Side-chain replacements in a minibinder for a sigma-70 region 4 protein

The target is an RNA polymerase sigma-70 region 4 domain-containing protein.

Target sequence: MDGKRKINEIKWLLNKRLYTRSRAETGNPELIIDNIDIERAIKDADLTTEERETLRVHYDIVGGDSVKGGPLASQFETSRIVGLSQQTVSYRLKSAHRKIADVYFREEVGV

Starting binder, the first template: SELERELEEELAEVRAGMAKIERDTAELSKSDNENFQEDVRMNTMVYGFLVELDAALERRIAELRAAQ

Every structure and effect described here comes from a prediction model, and no binding was measured.

1. What does A16->M/E38->R do to the binder? A16, in helix 1, has no steady contact with the target, while E38, in helix 2, forms a salt bridge with target K11. The pair is predicted to be very harmful, and the variant has no reliable pose. Arginine would put a positive charge beside the lysine, a plausible cause, though the methionine may also contribute.

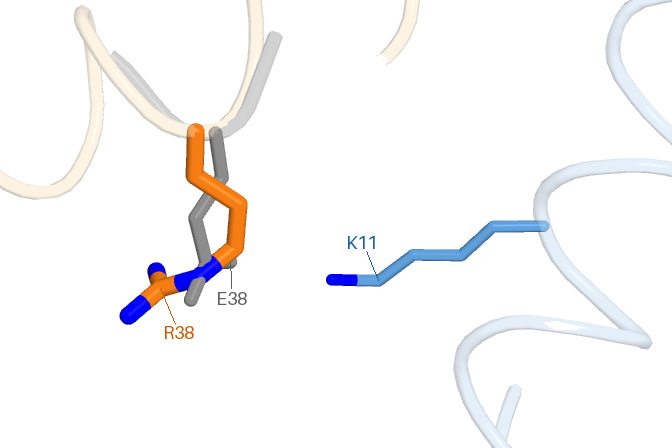
E38->R near target K11, overlaid on the earlier pose, with the old side chain gray, the new one orange and target residues blue. The close-ups each come from a single predicted structure, whose polar contacts are dashed; a bond that most other predictions lack is treated as absent in the text.

2. How does L50->F fare? This leucine in binder helix 2 rests against target Y19. The replacement is predicted to destabilize the complex, and the model cannot place the binder with confidence. Two aromatic rings can pack well together, but perhaps this site lacks room for a second one.

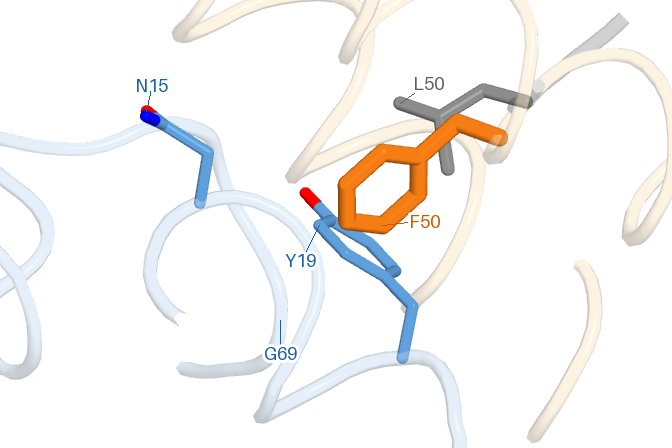
L50->F with target N15, Y19 and G69, overlaid on the earlier pose.

3. What about L53->F, one turn further along helix 2? Binder L53 lies against target E25. A strongly deleterious effect is predicted. With no dependable pose to inspect, one can only suggest that the ring fits poorly where the branched leucine sits.

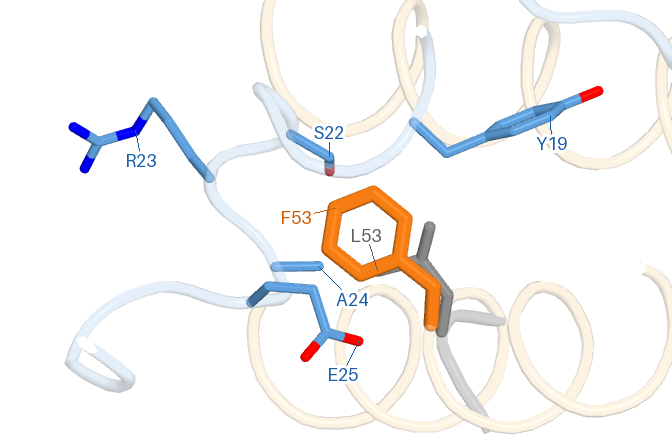
L53->F with target Y19, S22, R23, A24 and E25, overlaid on the earlier pose.

4. What follows from M42->L? In binder helix 2, M42 packs against target K11, W12 and N15. Leucine is predicted to be harmful, and the binding mode becomes uncertain. It is just as hydrophobic as methionine but shorter, so it may not reach across all three residues.

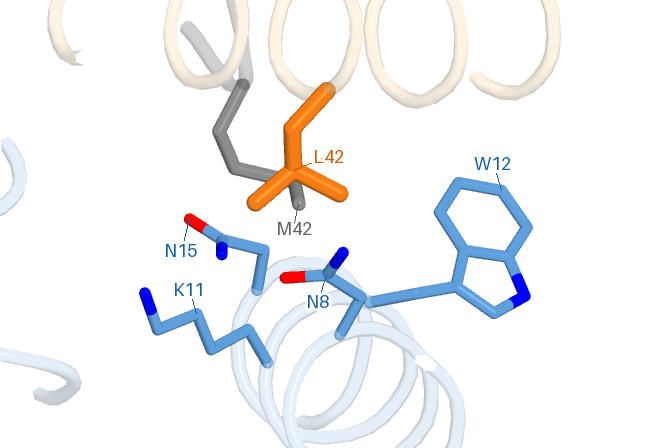
M42->L beside target N8, K11, W12 and N15.

5. How does the binder respond to N35->Q/L53->K? Both are in helix 2, where N35 has no consistent target partner and L53 touches target E25. Together they are predicted to destabilize the complex severely, leaving no trustworthy pose. Lysine could in principle pair with E25, but it also gives up a compact nonpolar side chain. The two effects cannot be separated.

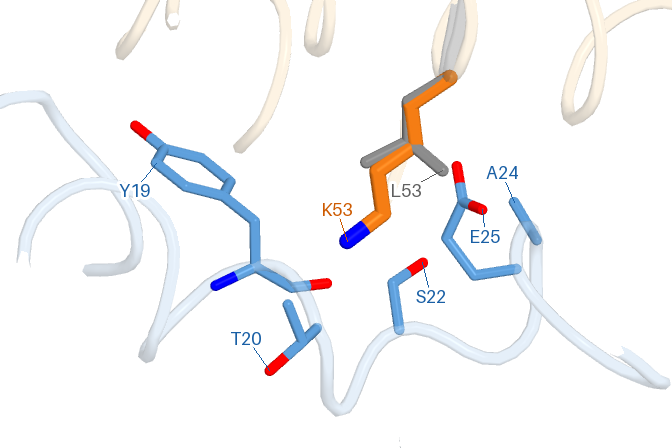
L53->K with target Y19, T20, S22, A24 and E25, overlaid on the earlier pose.

6. What happens with E10->W? From binder helix 1, E10 hydrogen-bonds to target S22 and the backbone of R23. The replacement is predicted to be beneficial, and this variant becomes the template. The binder shifts, and W10 hydrogen-bonds to the backbone of target Y19 while packing against T20, R21, T26 and L31. Binder E13 also gains a salt bridge with target R21. Tryptophan probably suits the site because it offers both a broad packing surface and a hydrogen-bond donor.

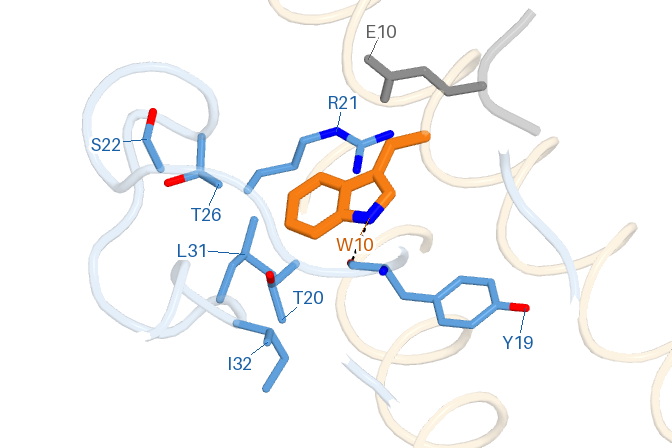
E10->W among target Y19, T20, R21, S22, T26, L31 and I32.

7. What is the effect of V46->F? This valine in binder helix 2 contacts target W12 and N15. The model predicts a harmful change. F46 keeps both partners and adds target K16 and Y19, and binder L28 reaches target S74, but binder M42 loses touch with W12. The ring may crowd its neighbour, so the extra contacts need not mean a better fit.

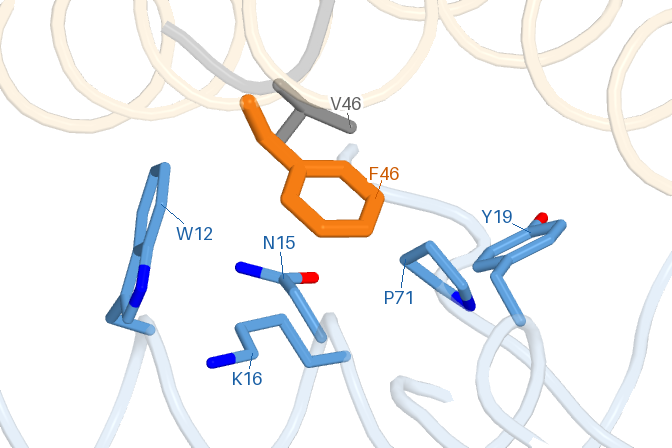
V46->F with target W12, N15, K16, Y19 and P71.

8. What comes of F36->L/L50->Q in binder helix 2? In this template F36 only grazes target Q86, and L50 sits against target Y19. The combination is predicted to be highly deleterious, with no confidently modelled arrangement. A polar amide is probably a poor substitute for leucine against the tyrosine ring, although losing F36 could matter too.

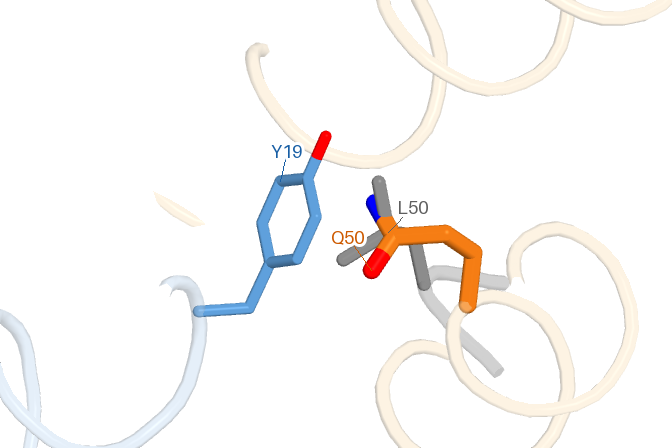
L50->Q beside target Y19.

9. What does L50->F do now that the binder carries W10? L50 still packs against target Y19. Here phenylalanine is predicted to destabilize the complex greatly, and again the pose is unresolved. Its failure in two templates suggests a local problem of shape.

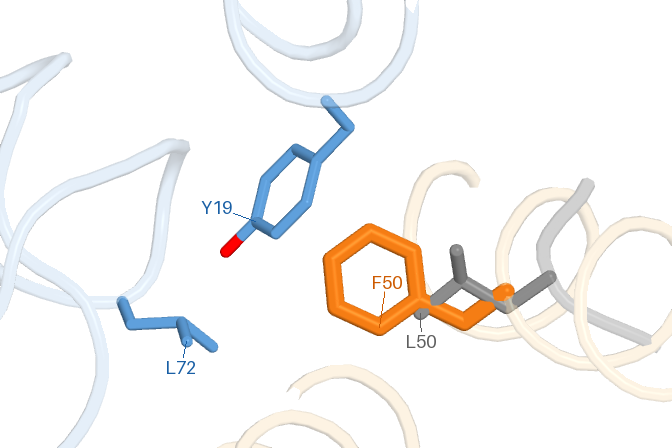
L50->F beside target Y19 and L72.

10. How does L53->A play out? Binder L53 now makes only glancing contact with target Y19. Alanine is predicted to be very harmful, and no convincing pose emerges. So faint a contact does not explain the result. Leucine may help hold the binder's own helices together, which could also account for the trouble with phenylalanine and lysine here.

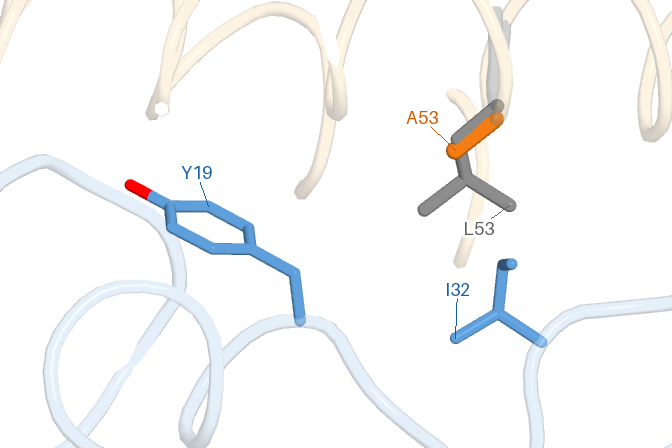
L53->A with target Y19 and I32, overlaid on the earlier pose.

11. What results from E6->R/M42->T? E6, in binder helix 1, just brushes target E25, while M42 covers target K11, W12 and N15. The prediction is strongly deleterious, and the binder's placement is in doubt. Threonine is shorter still than the leucine tried earlier and is less comfortable in a helix, but the arginine may share the blame.

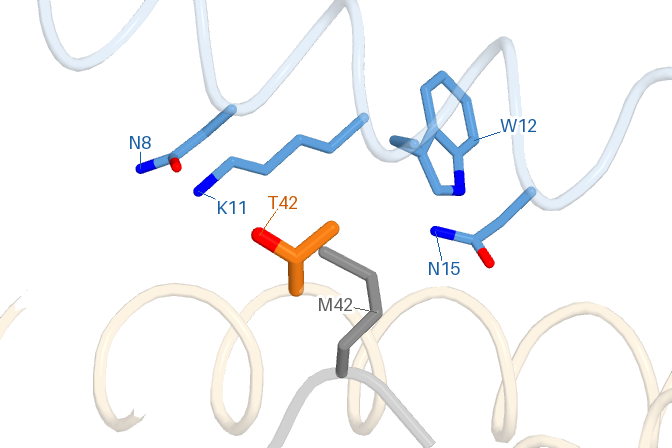
M42->T beside target N8, K11, W12 and N15.

12. How does the complex take F49->I? This phenylalanine in binder helix 2 leans on target K16. Isoleucine is predicted to destabilize it substantially, and the model settles on no clear pose. A flat ring can cover the hydrocarbon stem of a lysine in a way that a short, branched side chain probably cannot.

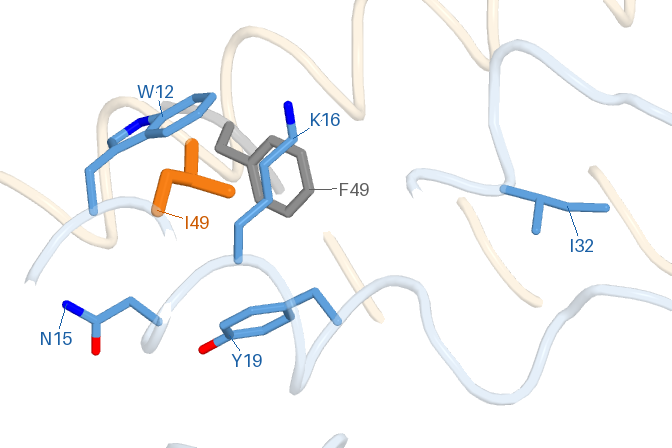
F49->I with target W12, N15, K16, Y19 and I32.

13. What does E13->L/N35->D bring? E13, in binder helix 1, has a salt bridge with target R21, and N35 lightly touches target Q75 and S90. The pair is predicted to be highly beneficial, and the template now takes both replacements. In a shifted pose, L13 packs against target L18 and Y19, and D35 forms a salt bridge with target K94. Binder W10 trades target T20 and R21 for R23. Both the nonpolar contact and the new charge pair make chemical sense, but neither can be credited alone.

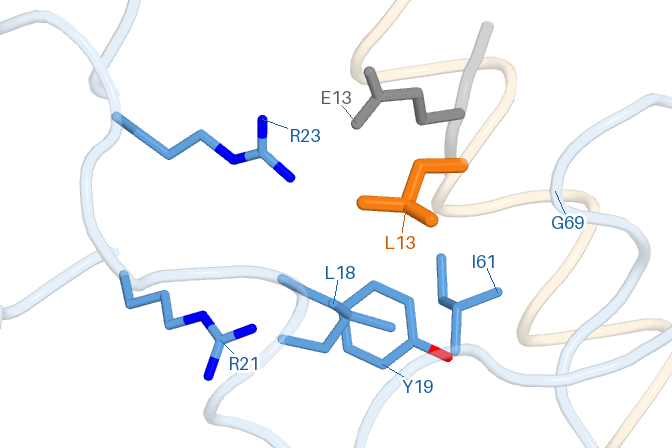
E13->L with target L18, Y19, R21, R23, I61 and G69.

14. What happens with L50->M? Binder L50 continues to rest on target Y19. Methionine is predicted to be very harmful. It still touches Y19, while binder W10 returns to target T20 and R21 and lets go of R23. These contacts do not readily explain so large an effect, but the results with phenylalanine, glutamine and methionine all fit a preference for leucine's particular shape.

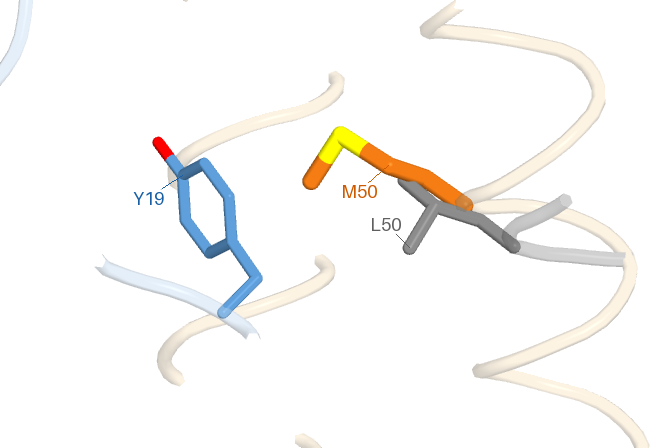
L50->M beside target Y19.

15. What is the effect of D35->V? Binder D35 holds the salt bridge with target K94. A large destabilization of the complex is predicted, with no reliable pose. Valine can form neither a salt bridge nor side-chain hydrogen bonds, which probably matters on this polar surface. This supports aspartate over valine, without showing how much of the earlier gain came from replacing asparagine.

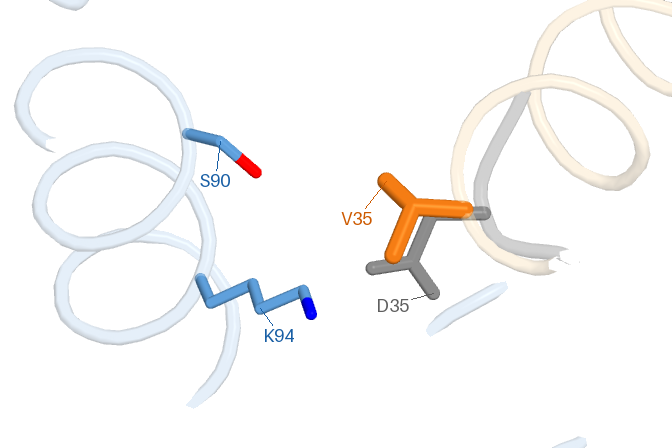
D35->V with target S90 and K94, overlaid on the earlier pose.

16. How does G17->A fare? This glycine in binder helix 1 makes only marginal contact with target Y19. Alanine is predicted to be essentially neutral, so the template keeps glycine. The methyl group packs against target Y19 and P71, and binder W10 gains packing with Y19, but binder L13 loses target L18. The gains and the loss may cancel.

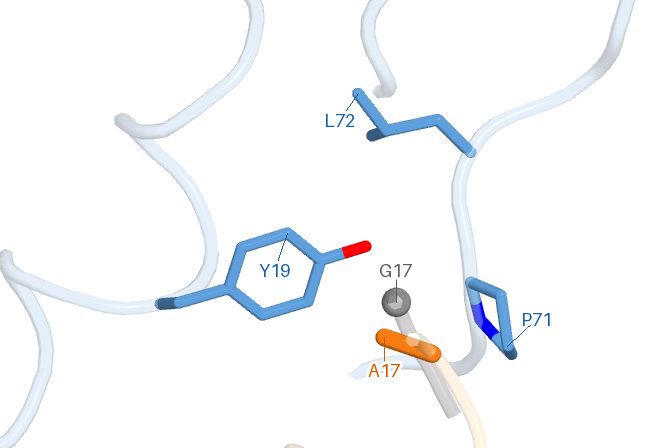
G17->A with target Y19, P71 and L72.

17. What about M42->W? In the current template, binder M42 contacts target K11 and W12. Tryptophan is predicted to stabilize the complex and joins the template. It spans target N8, K11, W12 and N15. Binder D35 adds packing with target Q75 and Q86, and binder D39 with target S74, although binder V46 loses W12. Taken with the leucine and threonine variants, this suggests that the site rewards reach and a broad surface.

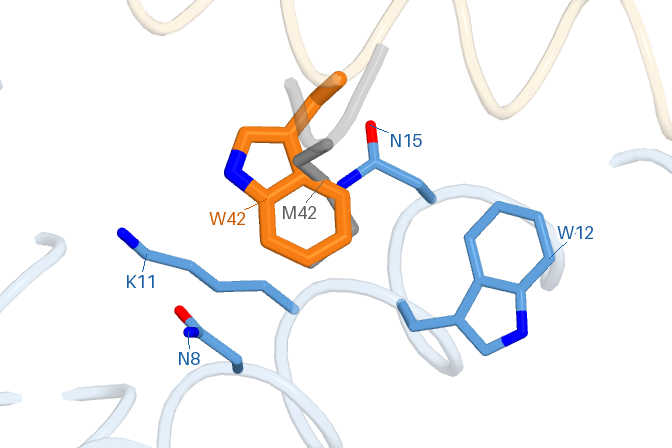
M42->W beside target N8, K11, W12 and N15.

18. What follows from K20->R? K20, in binder helix 1, lies along target G69, G70 and P71, hydrogen-bonds to the backbone of L72 and forms a salt bridge with E77. Arginine is predicted to be severely deleterious. It retains only a faint contact with L72, and binder D35 loses its packing on target Q86 and its hydrogen bond to S90. The charge is the same, so the likely problem is that the wider guanidinium group does not fit where lysine's amino group does.

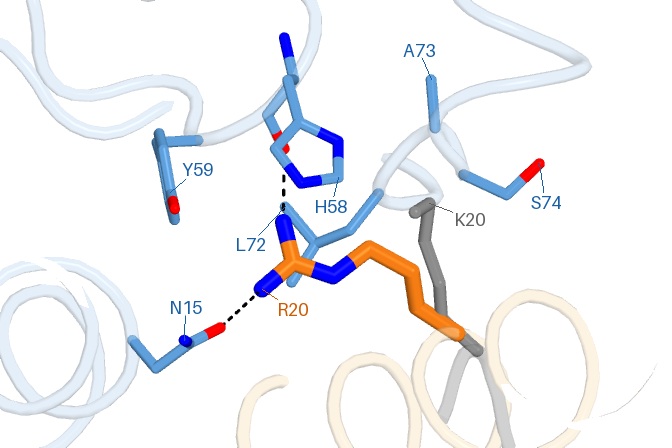
K20->R with target N15, H58, Y59, L72, A73 and S74, the old binder overlaid on the new pose.

The best design carries E10->W/E13->L/N35->D/M42->W. It is predicted to be far better than the starting binder, and its interface is modelled with confidence.

Final binder: SELERELEEWLALVRAGMAKIERDTAELSKSDNEDFQEDVRWNTMVYGFLVELDAALERRIAELRAAQ

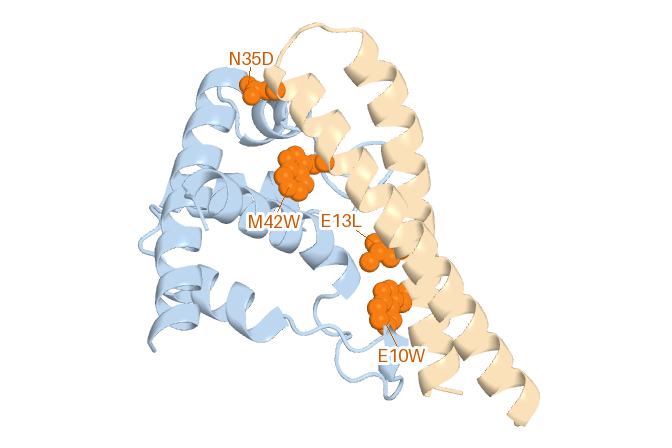
The whole final complex, with the target pale blue, the binder pale orange and the side chains that differ from the start as orange spheres.

On binder helix 1, the predictions favor tryptophan at position 10, packing on target T26 and L31 and hydrogen-bonding to the backbone of Y19. Leucine at 13, tested only together with D35, covers target L18 and Y19. Position 20 calls for lysine, which follows the target's G69 to L72 loop and pairs with E77. Position 17 accepts glycine or alanine.

On binder helix 2, they favor tryptophan at 42 across target N8, K11, W12 and N15, a small valine at 46 against N15, and an aromatic ring at 49 against W12, K16, T20 and I33. Leucine is preferred at 50, on target Y19, and at 53. Acidic residues suit the polar contacts: binder D35 hydrogen-bonds to target Q86 and S90 in the final model, and binder E38, changed only as part of a pair, bridges to target K11.

The predictions argue against phenylalanine at binder positions 46, 50 and 53, shorter side chains at 42, 49 and 53, and valine at 35. They also disfavor the seemingly conservative K20->R and L50->M, which suggests that shape matters at these sites even when charge or hydrophobicity is preserved.